# Shaping an antibody against a bacterial HEAT repeat protein

Our target was a bacterial HEAT repeat domain-containing protein, possibly just one domain of it.

The target sequence: MNPELKNLIDSFDSLDPKGQIRLLRALEELDAIEAYDQVRHWFLKTKDEKVKDEALKTLKSFDRKLQKVERQEARYSAKIARPIDNIDPFKSPYGSGRMQ

The starting antibody Fv, with heavy and light chains each numbered sequentially: VH: EVQLVESGPALVKPTQTLTLTCSFSGFSLDTDGIGVSWIRQPPGKALEWLALIGLIDGADYITYSSSLKTRLTISKDTSKSQVVLTMTNMDPVDTATYYCARTRESPNYEDDAIDLWGRGTLVTVSS VL: QPVLTQPPSASGTPGQRVTISCSGSSSIILVNSVSWYQQVPGTAPKLLIYGNNKRPSGVPDRFSGSKSATSASLAISGLQSEDEADYYCAADDLINPYAWVFGGGTKLTVL

Predicted structure:
Amino acid sequence: MNPELKNLIDSFDSLDPKGQIRLLRALEELDAIEAYDQVRHWFLKTKDEKVKDEALKTLKSFDRKLQKVERQEARYSAKIARPIDNIDPFKSPYGSGRMQ
Amino acid sequence: EVQLVESGPALVKPTQTLTLTCSFSGFSLDTDGIGVSWIRQPPGKALEWLALIGLIDGADYITYSSSLKTRLTISKDTSKSQVVLTMTNMDPVDTATYYCARTRESPNYEDDAIDLWGRGTLVTVSS
Amino acid sequence: QPVLTQPPSASGTPGQRVTISCSGSSSIILVNSVSWYQQVPGTAPKLLIYGNNKRPSGVPDRFSGSKSATSASLAISGLQSEDEADYYCAADDLINPYAWVFGGGTKLTVL
């Protein structure tokens, strides 16, 4: 993460709402998922409606990225987990394909 | 129809206070997201933003360049469609063309611009 | 205080494509929208591009803008002699998002 951006994250509460919204948009553009809990905290605490809406958009974007990763891992696992019972179970304890 | 015109002295002596007036027409400072900025340009040099006055989220808003804020005062007279900039303790390095310009703050915070400029007025600071 | 850096000069011949860069700290370019201003010598600046890549009414479509995380760019295609001017990028200040920062300007010469 950019060090200047990290400093802005640490000072979020002292920023003007326009600056807060721009920081949230930058986190979304960077896919800065490591900031998820921090953005959720800001979403819950902010009293500014525009900032709250923007934080929610950022959280939804992070959720979509996490879902994509989970689907890709699930598809990869399904490709590796071929039915061993359609292959001779006594020739390969790891399946005849790779880890697989 | 929409325009801004700068007026003020062409010559100022060092240490004096500069007062510039921006007279504008075709828009109002009572419109949310609309403001007037002052920008200066020394001869042959880059643009430098000085100050903004406007209406943001229903409230009057004023801000200044951080490096010059102790020398600047900006005010408006909405009934006269005027904005006034005062700059104290003028020095020869402050010799520049001074522009007033309309600043538009978009609701989405992405489309902000200085969308209309006056023709500028040259202020020379010399003994 | 944030700084926007532009090359001091650029040149091209009529009909060519020219680009002018605007770079700054990652936080000023990344978090802010960039606008571009054209200043013909002896005249006031005029808005050319806003919101990184949008043209106001009356600006020809041969002018275009783009932005990455660390830089913005103005492109002029089909270069014409009247494009000879100074070009400035601008963005809001990061701490005070209603303050403006201008680049140092680029003098474009049409050869």

Every structure and binding effect you will see was computed and would need confirming by experiment.

## 1. Heavy Y109W and light S26D+N32S+S33D

Given heavy Y109W and light S26D+N32S+S33D, the binder was predicted to bind far worse. No reliable pose emerged, so we can only ask what was disturbed. Heavy Y109, in CDR-H3, had rested against target K18 and I21, its backbone hydrogen-bonded to R22. In CDR-L1, light S26 had hydrogen-bonded to target N2, light N32 had done so to target R22, and light S33 had grazed that arginine. We could not single out a culprit, and the starting design remained the incumbent.

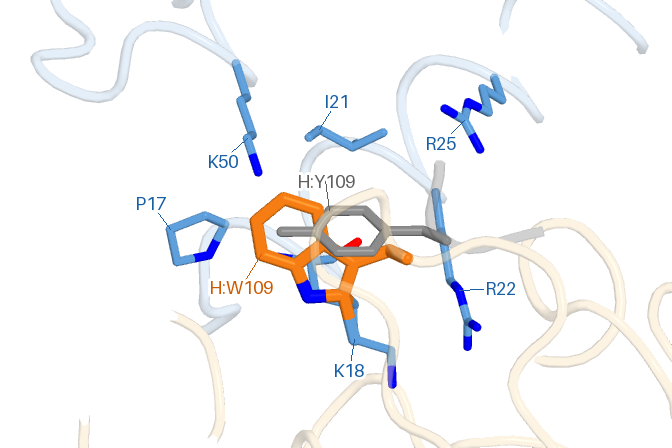
Heavy Y109W near target K18, I21 and R22, with the old side chain gray, the new one orange and target residues blue. Dashes in these pictures mark polar contacts in a single prediction; a bond that most other predictions lack is treated as absent in the text.

## 2. Light Y98R

With light Y98R, predicted affinity rose. This CDR-L3 tyrosine had leaned on target K18. The arginine formed a salt bridge with target D16, although it also brought positive charge close to K18, and neighboring light P97 lost its hold on that lysine. In this setting, the new charge pair apparently outweighed those costs. The candidate became the incumbent.

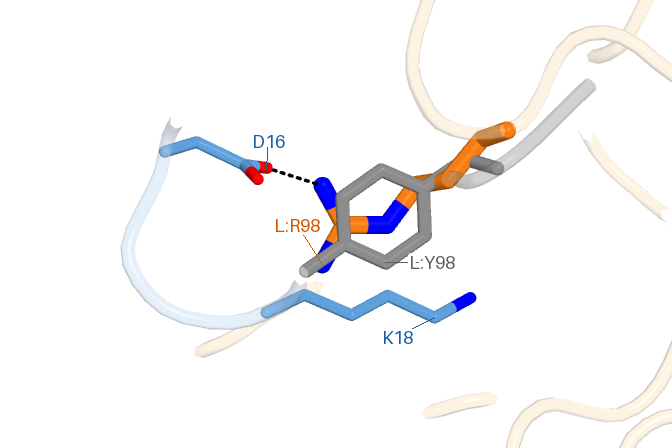
Light Y98R beside target D16 and K18.

## 3. Heavy Y109G

The computed effect of heavy Y109G on binding was strongly unfavorable, and the model found no convincing pose. Glycine removed the whole side chain that had covered target K18 and I21, and it also tends to make loops more flexible. Either could have unsettled CDR-H3. We kept the tyrosine.

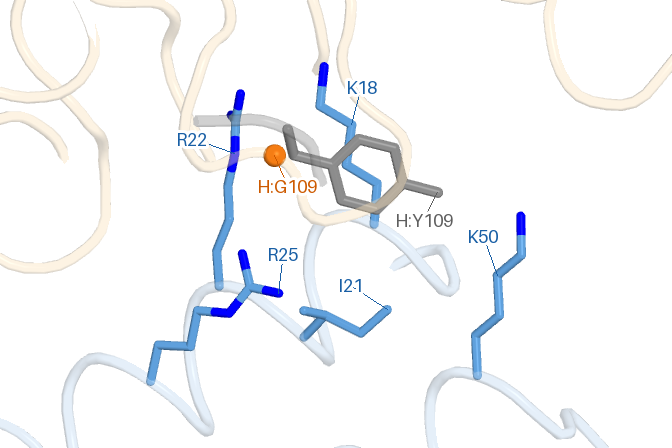
Heavy Y109G with target K18, I21, R22 and R25.

## 4. Light I95F

Given light I95F, the binder was expected to bind better. The CDR-L3 isoleucine had only brushed target L8 and L15, whereas phenylalanine settled against both and against S11. Its larger ring plausibly covered a hydrophobic patch that isoleucine could hardly reach. Meanwhile, target R22 traded heavy D112 and light N32 for the backbone of light V31, and came close to the like charge of light K67. We carried F95 forward.

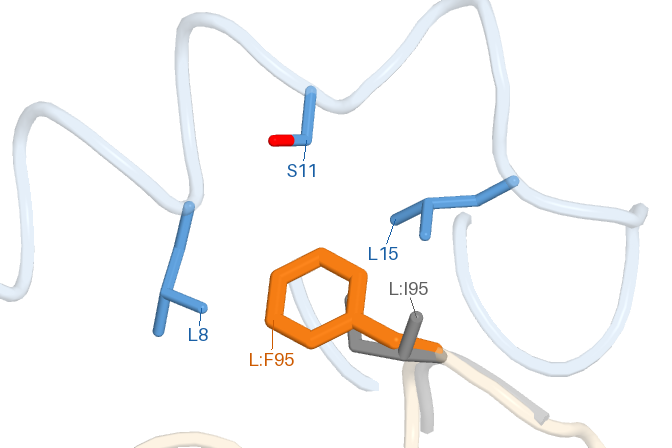
Light I95F with target L8, S11 and L15.

## 5. Heavy Y109W

With heavy Y109W alone, modelled affinity fell sharply. Yet tryptophan still lay against target K18 and I21, and its backbone hydrogen-bonded to R22. Salt bridges even returned, from heavy D57 to target K50 and from heavy D112 to target R22, though light V31 lost its backbone bond. The contacts did not explain the drop; perhaps the bulkier ring fitted awkwardly. The incumbent stood.

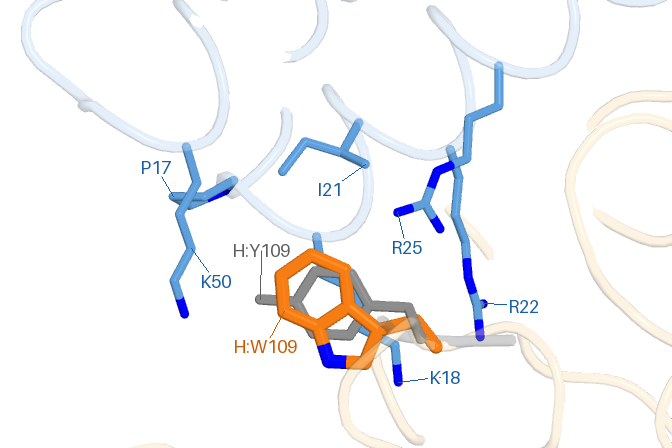
Heavy Y109W with target P17, K18, I21 and R22.

## 6. Heavy N108D

For heavy N108D, the predicted effect on binding was essentially nil. You might expect an acid to help near target R25, but this CDR-H3 residue bonded to it through the backbone both before and after, and no salt bridge formed. That probably made the swap immaterial, and we did not keep it.

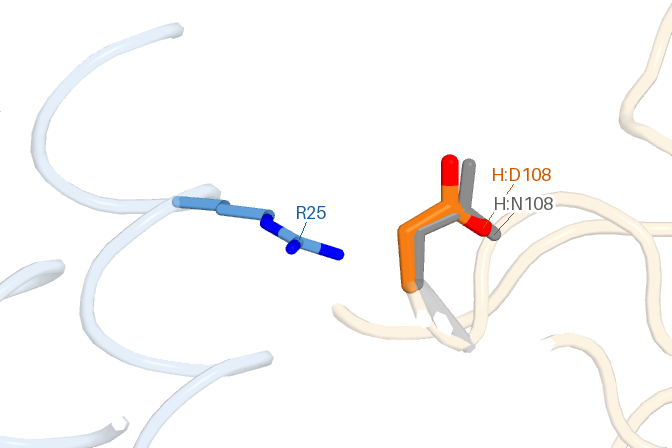
Heavy N108D next to target R25.

## 7. Heavy E105Y and light R98M

A binder given heavy E105Y and light R98M was predicted to bind worse. Heavy E105, in CDR-H3, had formed a salt bridge with target K18, which tyrosine merely skimmed. Light R98 had paired with target D16, while methionine found no lasting contact. New bonds to target R22 evidently did not make up for these losses, though we could not divide the cost between the swaps. Both were dropped.

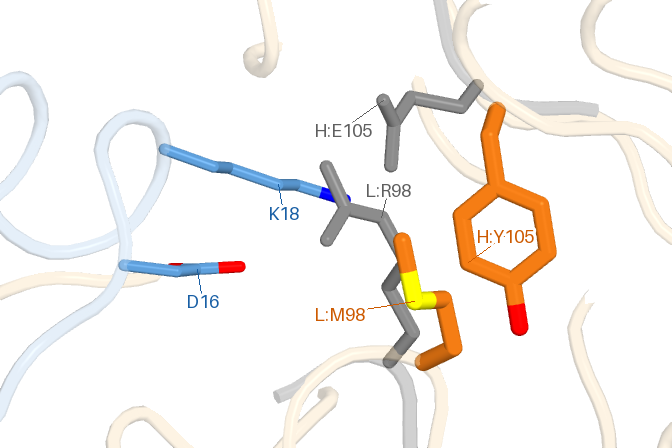
Light R98M and heavy E105Y with target D16 and K18.

## 8. Light D92Q+L94N

With light D92Q+L94N, both in CDR-L3, computed affinity went up. Light D92 had made a salt bridge with target K18; glutamine instead lay along R22 and hydrogen-bonded to it. Light L94 had touched target L15 and G19, while asparagine sat against L8. Heavy D57 and D112 also regained their salt bridges to target K50 and R22.

So an acid was replaced beside basic residues, and the prediction still improved, perhaps because the surrounding loops settled better. Neither swap was tested alone, and the pair entered the incumbent together.

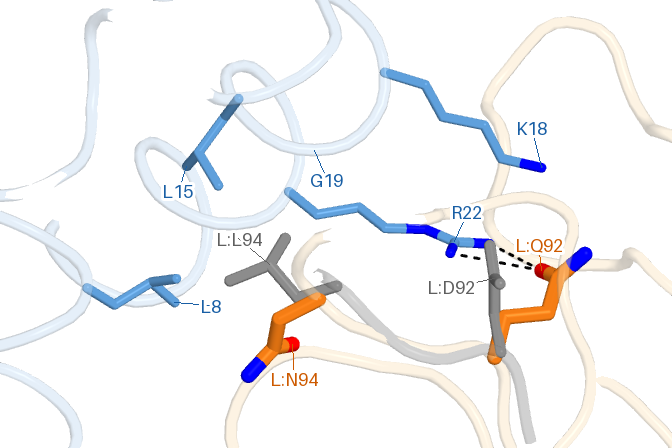
Light L94N+D92Q with target L8, L15, K18, G19 and R22.

## 9. Heavy G35H+E110Q and light S26G+R98Y

The predicted effect of heavy G35H+E110Q and light S26G+R98Y was favorable. Heavy position 35, in CDR-H1, had no steady target contact either way. Heavy Q110 stayed against target R25 without glutamate's salt bridge, and light G26 lost serine's backbone bond to target E4. Restoring light Y98 gave up the bridge to target D16 but removed a like charge beside K18. Light V31 gained contact with target L8.

Relieved repulsion or better hydrophobic packing may have helped, but the contacts singled out no swap. All four went forward.

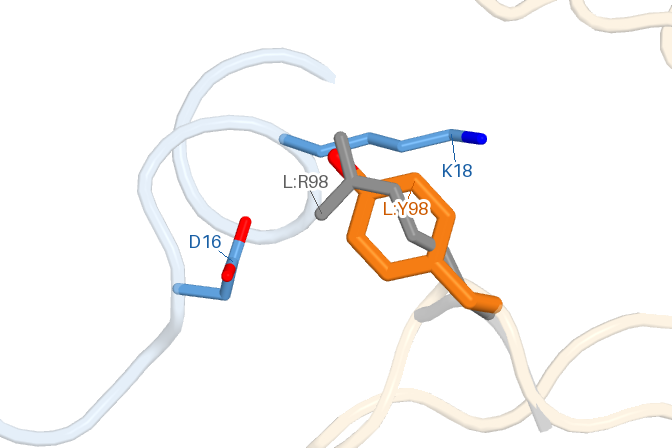
Light R98Y beside target D16 and K18.

## 10. Light V31D+Y98E

Given light V31D+Y98E, the binder was expected to bind far worse, and it had no dependable pose. Light V31, in CDR-L1, had nestled among target L8, R22 and L23, and light Y98 had rested on target K18. Acids might look attractive near those basic residues. However, aspartate would have put charge against leucines, and glutamate might have been repelled by target D16. These remained guesses, and the incumbent stayed.

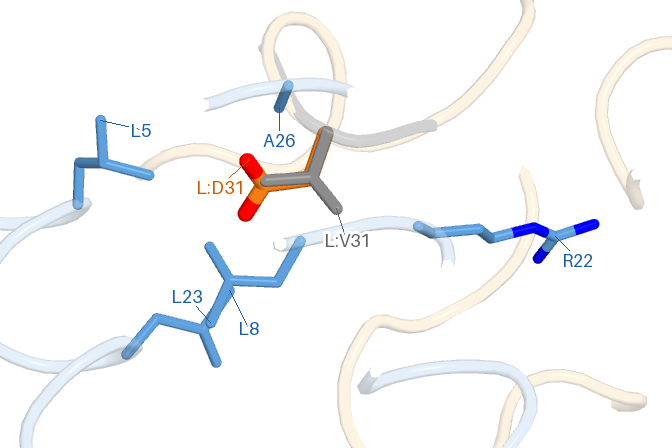
Light V31D, laid onto the earlier design's pose, with target L8, R22, L23 and A26.

## 11. Heavy D57N+A113E

With heavy D57N+A113E, predicted affinity stayed about where it was. In CDR-H2, heavy D57 had formed a salt bridge with target K50, which asparagine only grazed. Heavy position 113 had no steady contact before or after. Nearby, heavy Y109 shifted its packing from target K18 to K50. The bridge thus looked dispensable, unless other changes compensated for it. Neither swap was adopted.

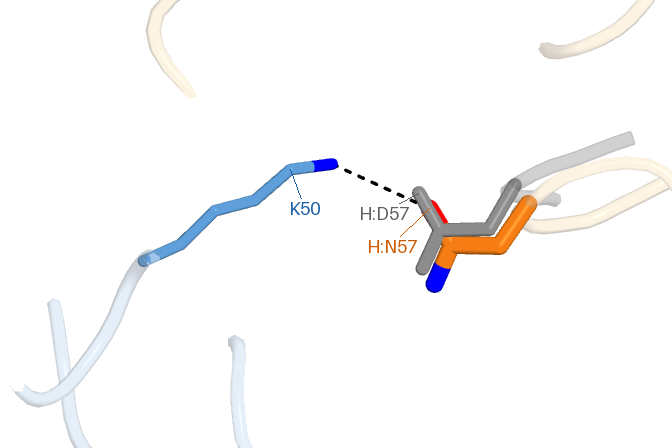
Heavy D57N next to target K50.

## 12. Heavy Y109L

The modelled effect of heavy Y109L on binding was unfavorable. Leucine preserved the packing on target K18 and I21 and the backbone bond to R22, so the contacts offered no clear reason. With tryptophan also falling short, I would infer that this site suited tyrosine's particular shape, and that hydrophobicity was not enough. The incumbent was unchanged.

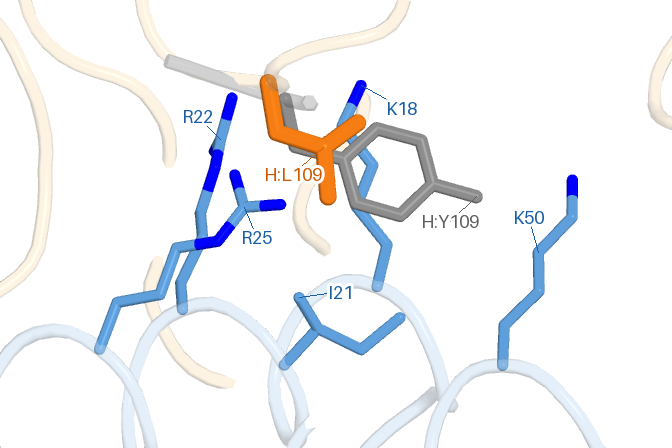
Heavy Y109L with target K18, I21 and R22.

## 13. Heavy Y109L and light L30Y+V31S+F95W

Given heavy Y109L and light L30Y+V31S+F95W, the binder was predicted to bind far worse. No trustworthy pose was found. Light L30 had lain against target N2 and L30, light V31 against target L8, R22 and L23, and light F95 against target L8, S11 and L15. Heavy Y109L alone had cost less, so enlarging two of these hydrophobic residues and making the other polar probably added damage. We discarded the candidate.

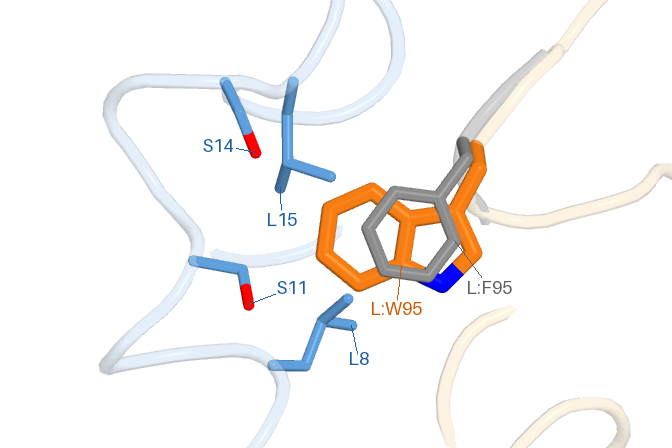
Light F95W, laid onto the earlier design's pose, with target L8, S11, S14 and L15.

## 14. Heavy Y109G

With heavy Y109G in this later background, computed affinity fell. A pose survived this time, letting us see that glycine kept the backbone bond to target R22 but lost the packing on K18 and I21. Heavy Q110 also slipped off target R25. The penalty was milder than in candidate 3, possibly because the intervening swaps supported the complex better. Tyrosine stayed.

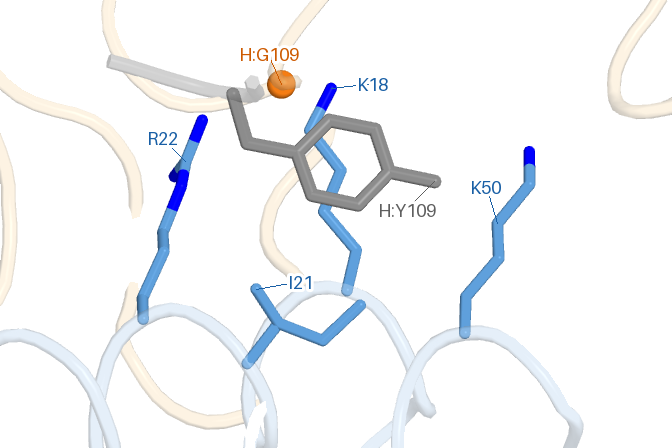
Heavy Y109G with target K18, I21, R22 and K50.

## 15. Heavy Y109G and light Q92D+N94L+F95I

For heavy Y109G and light Q92D+N94L+F95I, the predicted effect was strongly unfavorable. Heavy G109 again held only its backbone bond, while the light swaps restored the starting residues. Light D92 replaced glutamine's hydrogen bond to target R22 with a salt bridge, but light L94 and I95 only skimmed the region around target L8 and L15, where their predecessors had packed. The drop exceeded that for glycine alone, suggesting that the incumbent's three CDR-L3 residues mattered as a group. We retained them.

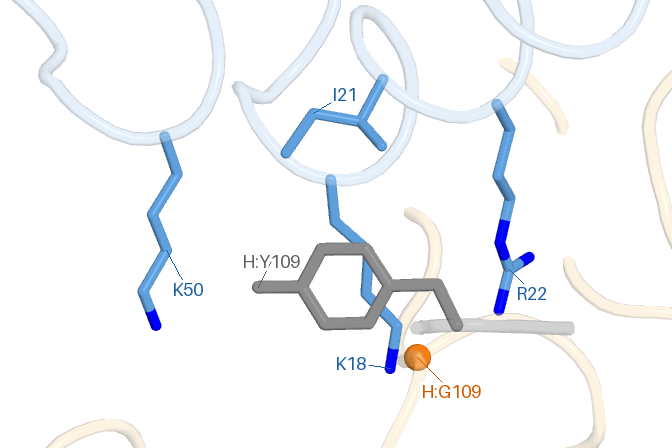
Heavy Y109G shown with target K18, I21, R22 and K50.

## 16. Light S27Q+V31I+N32F+N94Y

A binder given light S27Q+V31I+N32F+N94Y was expected to bind far worse. Light Q27 only brushed target E4, where serine had packed. Light I31 touched target A26 instead of valine's L8, R22 and L23. Light F32 leaned on target R22 without asparagine's hydrogen bond, and light Y94 remained against target L8. Target R22 gained backbone partners in CDR-L3 but lost its bonds to heavy Y109 and D112. Every swap added bulk, so crowding was a plausible cause. None was kept.

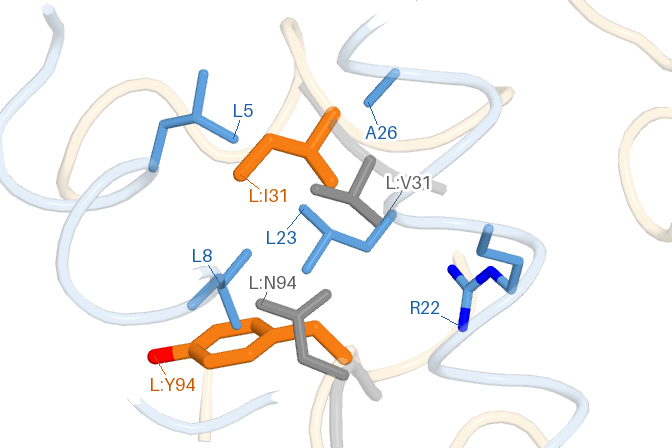
Light V31I+N94Y with target L8, R22, L23 and A26.

## 17. Heavy D30S

With heavy D30S, predicted affinity stayed about the same. Neither aspartate nor serine at this CDR-H1 position made steady contact with the target, so removing the charge presumably had little to disturb. The incumbent remained.

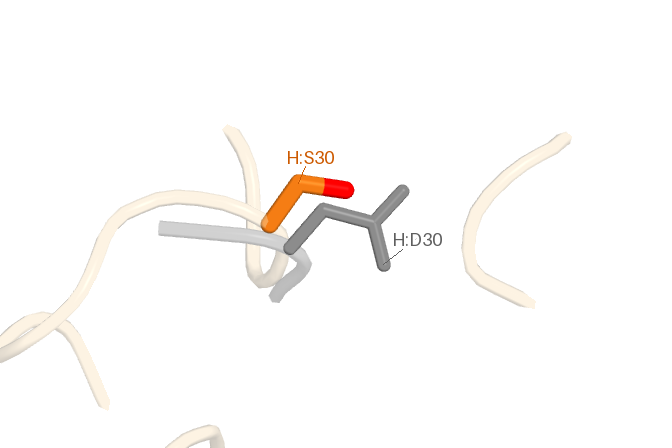
Heavy D30S, with no target residue close enough to be drawn.

## What this target wanted

The best design overall was candidate 9, predicted to bind far better than the start, with a confidently modelled interface. It carried heavy G35H+E110Q and light S26G+D92Q+L94N+I95F, with light position 98 back at tyrosine.

Its sequence: VH: EVQLVESGPALVKPTQTLTLTCSFSGFSLDTDGIHVSWIRQPPGKALEWLALIGLIDGADYITYSSSLKTRLTISKDTSKSQVVLTMTNMDPVDTATYYCARTRESPNYQDDAIDLWGRGTLVTVSS VL: QPVLTQPPSASGTPGQRVTISCSGSGSIILVNSVSWYQQVPGTAPKLLIYGNNKRPSGVPDRFSGSKSATSASLAISGLQSEDEADYYCAAQDNFNPYAWVFGGGTKLTVL

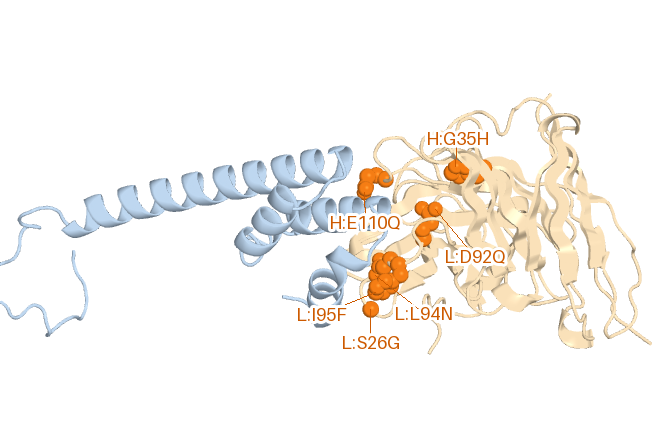
The final complex, with the target pale blue, the binder pale orange and side chains that differ from the start as orange spheres.

So what should you take away? Around target K18, I21 and R22, the predictions favored tyrosine at heavy 109, where glycine, leucine and tryptophan all did worse. The best design met K18 and R22 with acids at heavy E105 and D112, and offered R22 neutral hydrogen-bonding partners at light N32 and Q92. Light Y98 rested on target K18; arginine had helped there earlier, so that choice may depend on context.

On the target's leucine-rich patch, the predictions favored phenylalanine at light 95, covering L8, S11 and L15. Light N94 sat alongside, and light L30 and V31 supplied compact hydrophobic packing, although these positions were only varied together with others.

Finally, the predictions argued against combinations that made light 31 polar or charged, crowded the light loops, or removed the partners of target K18 and D16 together. Changing charge at heavy 30, 57 or 108 made little apparent difference. What they favored was a close fit over the target's leucines and around K18 and R22, which additional salt bridges did not reliably replace.